# Shaping a nanobody against a BrnT family toxin

The target is a BrnT family toxin from Pseudomonadota, possibly a single domain of it.

Target sequence: MNTWDEHKRVLNIQNHQIDFADCETVFDLPMISKEDTRHAYGECRMQSLCLWRGQVVFVVWVERPTGAHLISVRKAEKHEQRYYYANVTY

Starting nanobody: EVQLLESGGGLVQPGGSLRLSCAASGFTFSSYIMSWVRQAPGKGPEWVSGIFSLTRIKYYARSVKGRFTISRDNSKNTLYLQMNSLRAEDTAVYYCARLRPGVYIPGLLDNLDYRGQGTLVTVSS

Backbone model:
Amino acid sequence: MNTWDEHKRVLNIQNHQIDFADCETVFDLPMISKEDTRHAYGECRMQSLCLWRGQVVFVVWVERPTGAHLISVRKAEKHEQRYYYANVTY
Amino acid sequence: EVQLLESGGGLVQPGGSLRLSCAASGFTFSSYIMSWVRQAPGKGPEWVSGIFSLTRIKYYARSVKGRFTISRDNSKNTLYLQMNSLRAEDTAVYYCARLRPGVYIPGLLDNLDYRGQGTLVTVSS
């Protein structure tokens, strides 16, 4: 089950028109992930390109024992979409 | 020294089940994405499944989705693969593999840095 900070959920709706509560399935399809090399937060942040509802989204999240903790979700830019489809073949 | 030791392979009839284990040592197991890879006789290696360093996020090759379940127990440094509804085409040597730190793309074998010796699974009537 995904978790989030409600302040971040509200900001994500305002800034990106995506509600974290609608993103239950965002990690269900193959994704490209990397660890954020900035380690200032005490937790390792992940950056992923995910295929969700027929579009590629960019997700910032933290892996926790209880599941993924969402920080932001936005539509992928064109170059990110190309990178996703060039490297994910499922 | 990184060591991965697979076990639990054997001979099984079609429709049967097996559970593979992989004992890990020589690294912080809980910090790594882990995968199962298999190699059928006379074929190249095939990615089977991957699991993030915690137990929730898991991916499967289309050929095994719905039949195989990957899991891990970080307190025991052990990776598992539960294989159900086995078919003749699942016959292969199965390898436990560790993901190189960096970008993870499910299905890519080039981002795996260590694997074990493998355990043979034979599905035959």

The target site includes a loop (F27 to M31), strand residues such as I32 to E35, W61 and E63, and helix residues Y83 and N87. All structures and binding effects here are computed, not measured.

Mutations are always in the binder, numbered sequentially along its chain. Each design is compared with the parent sequence, the best one so far.

## Design 1

What do P101->K and V103->L in CDR3 do?

Result: The modelled interface improves, and both are carried forward. K101 grazes target E35, where proline had no steady contact. V103 rested against target K34, while L103 lightly brushes I32, S33, K34 and Y83. Binder T55 also gains hydrogen bonds to target E63, so the benefit may be indirect.

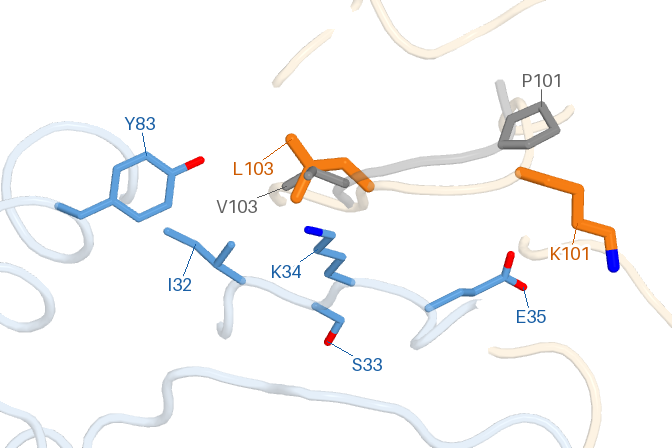
P101->K and V103->L appear with old side chains gray, new ones orange, and target I32, S33, K34, E35 and Y83 blue. These views use one predicted model apiece and draw its polar contacts as dashes; the description keeps to bonds found in a majority of the models.

## Design 2

How do F52->H and Y59->E in CDR2 fare?

Result: They are expected to hurt greatly. F52 lay against target M31, W61 and E63, while Y59 covered target L29 to M31 and hydrogen-bonded to the F27 backbone. No reliable binding position emerges, perhaps because more polar side chains suit this largely hydrophobic patch poorly.

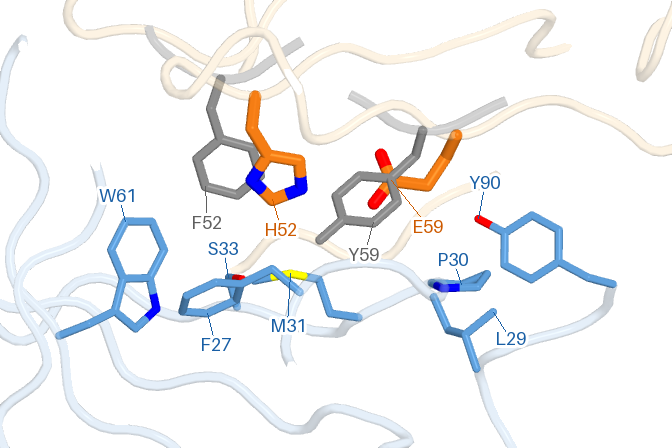
F52->H and Y59->E are shown with target F27, P30, M31 and W61.

## Design 3

What follows from I57->L in CDR2 and I105->Q in CDR3?

Result: This is a far poorer predicted binder, with no dependable placement. I57 touched target F27 and W61, and I105 touched target I32 and N87. Polar glutamine may weaken hydrophobic packing, but either mutation could be responsible.

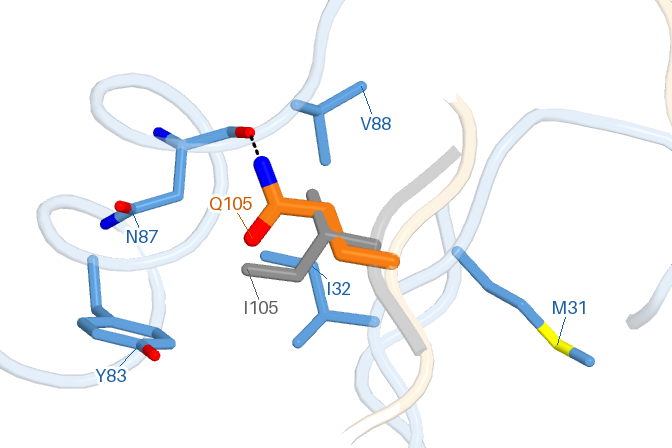
I105->Q is shown with target I32, Y83 and N87.

## Design 4

How does CDR2 respond to T55->I and Y59->F?

Result: The modelled interface deteriorates. I55 adds contact with target W61 and A68 but lacks threonine's side-chain hydrogen bond to target E63. F59 keeps tyrosine's packing but loses its bond to the target F27 backbone. Each mutation removes a hydroxyl, suggesting that at least one matters.

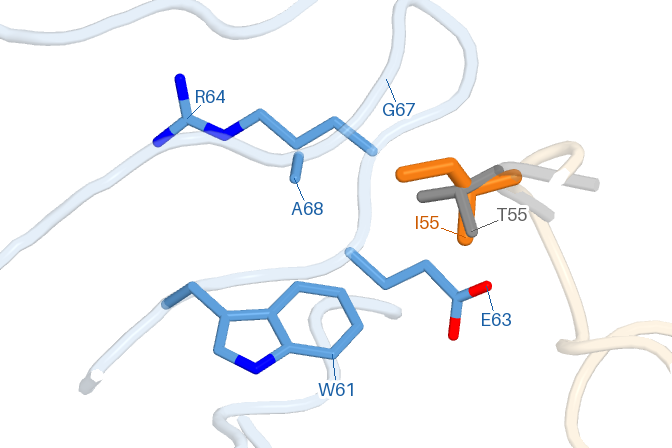
T55->I appears beside target W61, E63, G67 and A68.

## Design 5

What does Y104->S do in CDR3?

Result: It is expected to hurt. Serine preserves the backbone pairing with target S33 and adds packing there. However, binder L54 loses contact with target R64, and binder Y59 loses its bond to target F27. The ring may support the binding geometry indirectly.

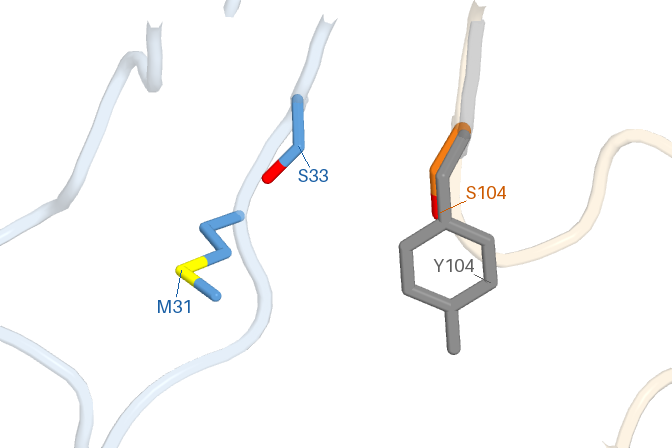
Y104->S is shown with target M31 and S33.

## Design 6

What about R56->G in CDR2?

Result: This better predicted binder becomes the parent sequence. Arginine had no steady contact in the preceding parent, and glycine only skims target E63. Contacts explain little, though glycine may let the loop turn more easily.

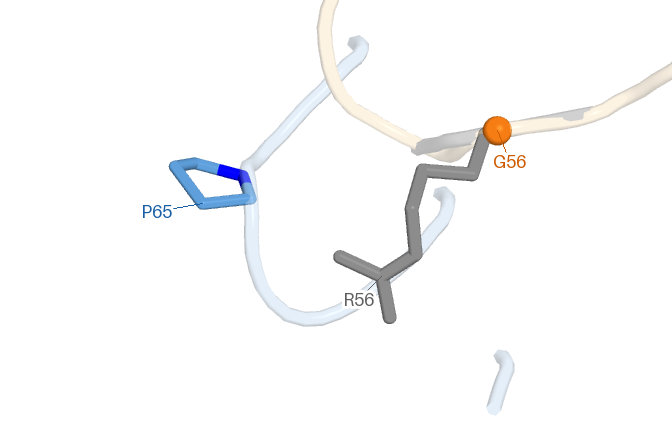
R56->G appears near target P65.

## Design 7

How do T55->L and I105->L fare together?

Result: The modelled interface deteriorates sharply, leaving the binder's position uncertain. L55 cannot supply threonine's hydroxyl bond to target E63, and L105 reshapes the side chain that met target I32 and N87. Their effects cannot be separated.

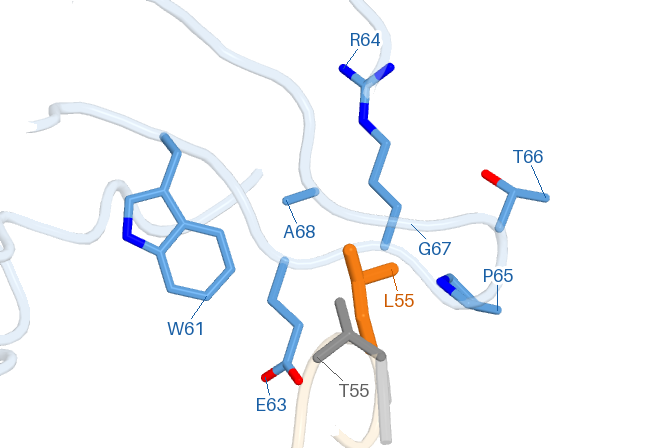
T55->L is overlaid on the parent's pose beside target W61, E63 and G67.

## Design 8

What do L108->N and N111->L in CDR3 change?

Result: They are expected to help, and both join the parent sequence. Neither position steadily touches the target before or after, and binder framework residue R62 loses contact with target Y90. The contacts do not explain the gain.

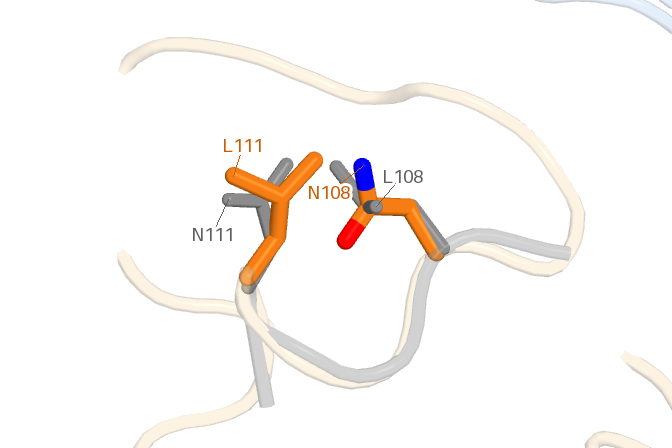
L108->N and N111->L have no target residue near enough to draw.

## Design 9

What happens with L54->Y in CDR2 and G102->A in CDR3?

Result: A much poorer predicted binder emerges. Y54 retains leucine's contacts with target E63, R64 and P65. A102 still pairs with the backbone of target E35 but loses glycine's bond to that side chain. Glycine may permit a backbone shape that alanine resists, although neither mutation is isolated.

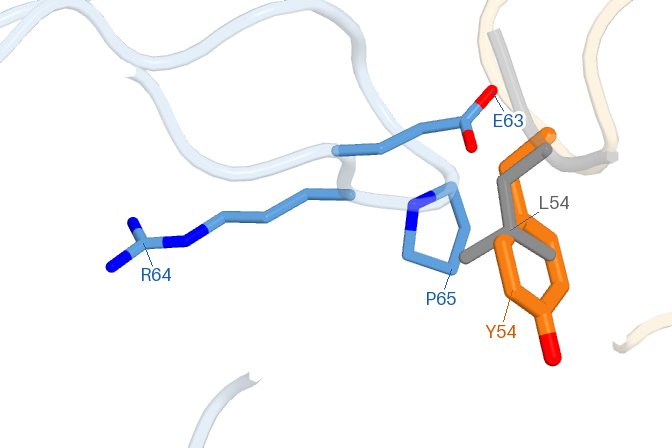
L54->Y is shown with target E63, R64 and P65.

## Design 10

How do Y59->I and I105->F fare?

Result: They are expected to hurt severely, and no trustworthy complex emerges. I59 lacks the ring and hydroxyl that engaged the target's F27 to M31 loop. F105 may be too bulky where isoleucine met target I32 and N87.

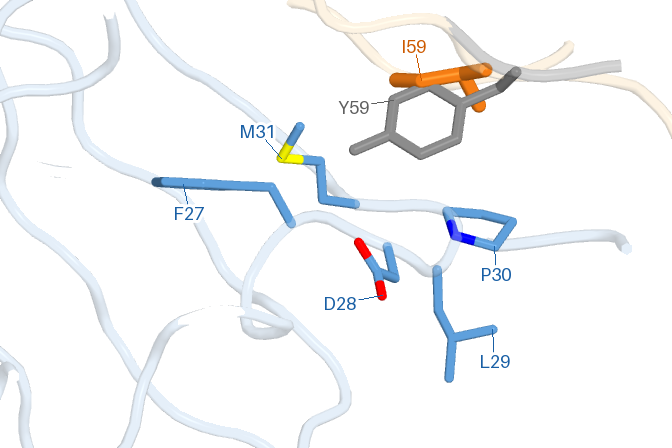
Y59->I appears with target F27 through M31.

## Design 11

What does L103->M do?

Result: Predicted binding is essentially unchanged, so leucine stays. Methionine trades leucine's light contacts for packing against target K34, and binder P106 gains contact with target V88. This position seems to accept different hydrophobic shapes.

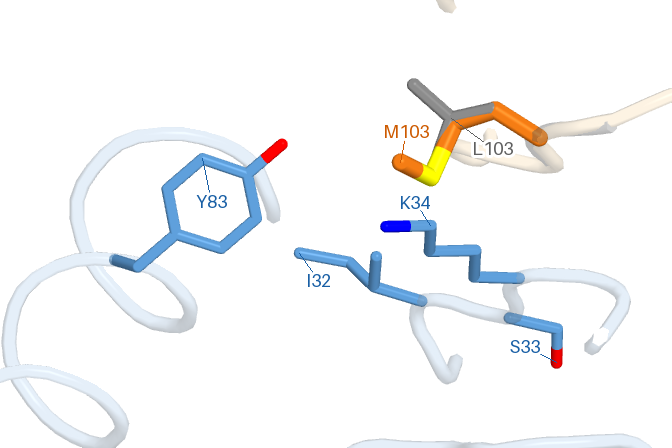
L103->M is shown with target I32, S33, K34 and Y83.

## Design 12

What follows from Y59->V and Y104->V?

Result: The modelled interface deteriorates greatly, with no reliable placement. Short V59 probably cannot cover target L29 to M31 as tyrosine did. V104 replaces the residue paired with target S33, removing a ring that design 5 suggests is useful.

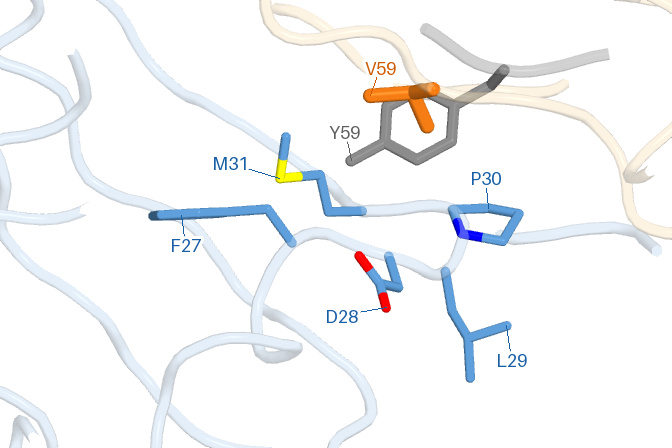
Y59->V appears with target F27 through M31.

## Design 13

How do I57->L and L103->W compare?

Result: The modelled interface holds level, and neither is kept. L57 retains target F27 and W61 but loses M31, while W103 presses more firmly than leucine on target I32 and K34. Unless these effects cancel, I105->Q was the likelier problem in design 3.

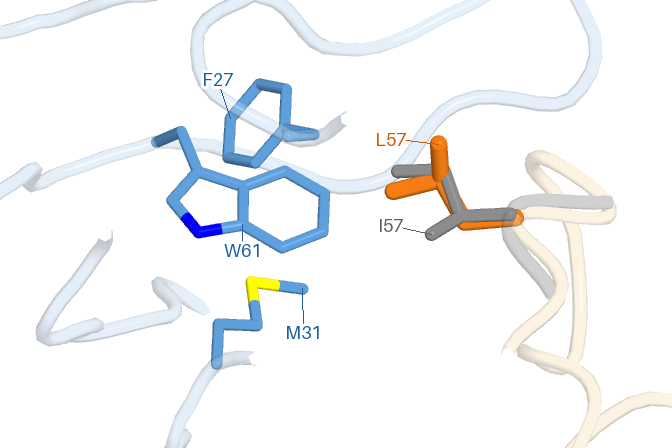
I57->L is shown with target F27, M31 and W61.

## Design 14

What does F52->L do alone?

Result: It makes a far poorer predicted binder. Leucine still reaches target M31, W61 and E63 but loses S33, and binder I57 loses contact with target M31. The broad phenyl ring probably fills this space better.

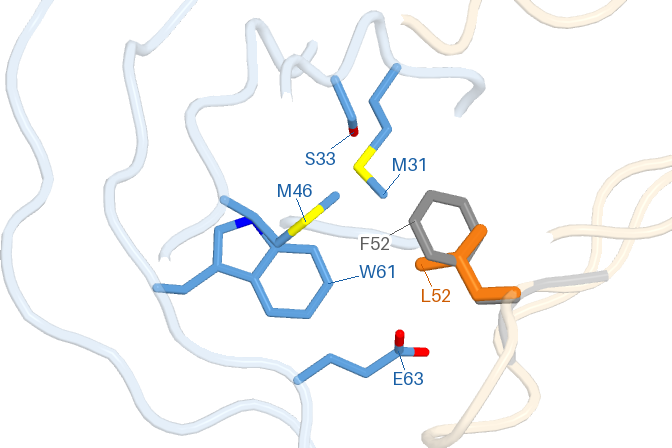
F52->L appears among target M31, S33, M46, W61 and E63.

## Design 15

What happens with S53->Y in CDR2 and Y104->M?

Result: The pair is expected to hurt badly. Y53 bonds to target E35 and touches C44, but gives up serine's side-chain bond to target E63. Binder T55 also loses its bonds to that glutamate, while M104 keeps the pairing with target S33. Disruption around E63 and removal of the binder's Y104 ring may both contribute.

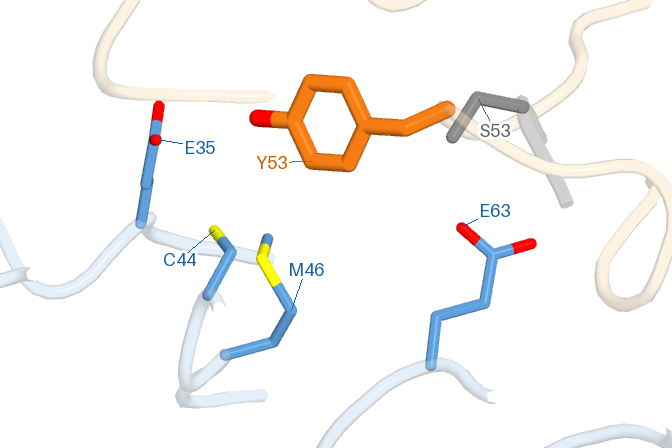
S53->Y is shown with target E35, C44, M46 and E63.

## Design 16

How does S53->Y fare with G102->L?

Result: The modelled interface deteriorates steeply. Y53 again reaches target E35, while the bonds from binder T55 and the S53 hydroxyl to target E63 vanish. L102 touches target T37 but loses glycine's bond to the E35 side chain. The new contacts apparently cannot replace the old network.

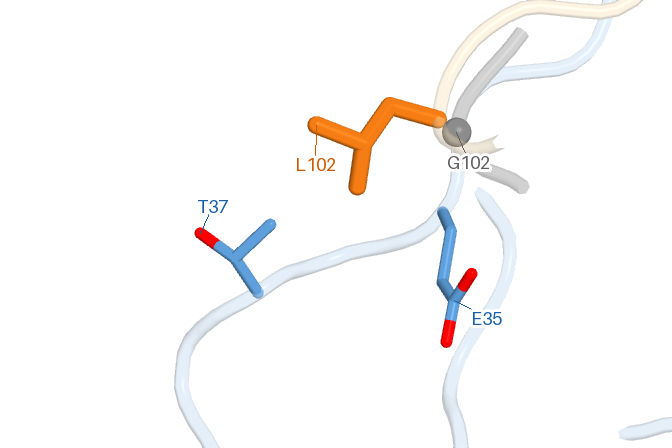
G102->L appears beside target E35 and T37.

## Design 17

What do T55->I and Y104->V do together?

Result: This is a much poorer predicted binder. I55 gains target W61 but forfeits the hydroxyl bond to E63. V104 stays paired with target S33, yet binder Y59 loses its bond to target F27. These losses echo designs 4 and 5 and may add up.

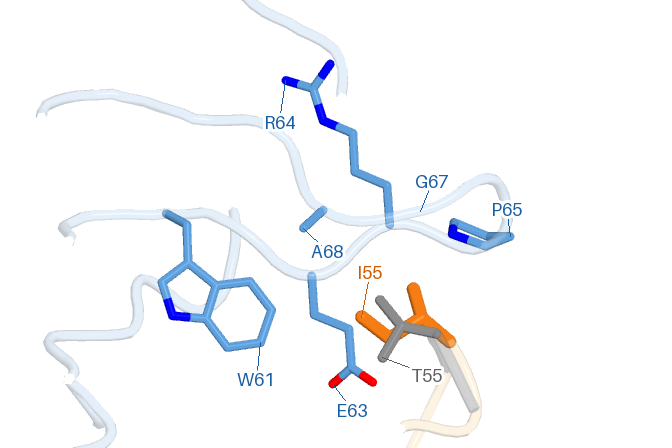
T55->I is shown with target W61, E63 and G67.

## Design 18

What does P106->S do in CDR3?

Result: It is expected to make little difference, so proline stays. Proline rested on target P30 and M31. Serine keeps the P30 contact and hydrogen-bonds with the backbones of target M31 and T89. Lost packing and the cost of shedding water may offset those bonds.

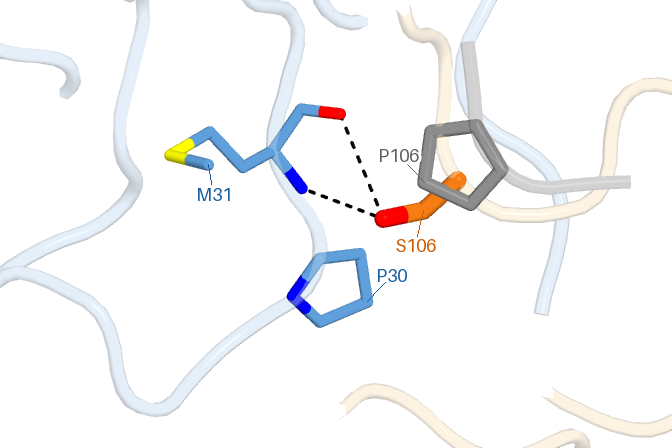
P106->S appears beside target P30 and M31.

## What the predictions favor

Design 8 is best overall and a far better predicted binder than the start. It carries R56->G, P101->K, V103->L, L108->N and N111->L.

Final nanobody: EVQLLESGGGLVQPGGSLRLSCAASGFTFSSYIMSWVRQAPGKGPEWVSGIFSLTGIKYYARSVKGRFTISRDNSKNTLYLQMNSLRAEDTAVYYCARLRKGLYIPGNLDLLDYRGQGTLVTVSS

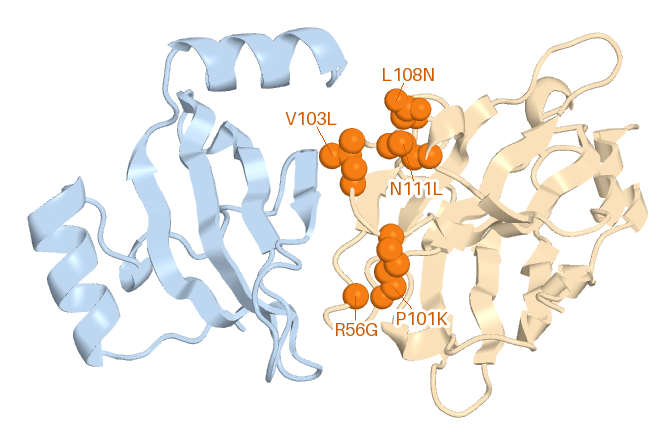
The whole complex shows the target pale blue, the binder pale orange, and side chains changed from the start as orange spheres.

In CDR2, the predictions favor phenylalanine at 52 and an aliphatic residue at 57 against the target's M31 and W61 patch, with tyrosine at 59 along the adjacent loop. They favor small hydroxyl side chains at binder 53 and 55, which join the L54 backbone in holding target E63.

In CDR3, they favor G102 and Y104, whose backbones pair with target E35 and S33, and isoleucine at 105 against target I32 and N87. Binder positions 103 and 106 are more tolerant. Several of these preferences rest only on paired mutations.

The changes to avoid are stripping the interface's aromatic rings, crowding the bonds around target E63, and trading hydroxyls for hydrophobic bulk. The predicted gains come from positions with little target contact, while the central contacts stay intact.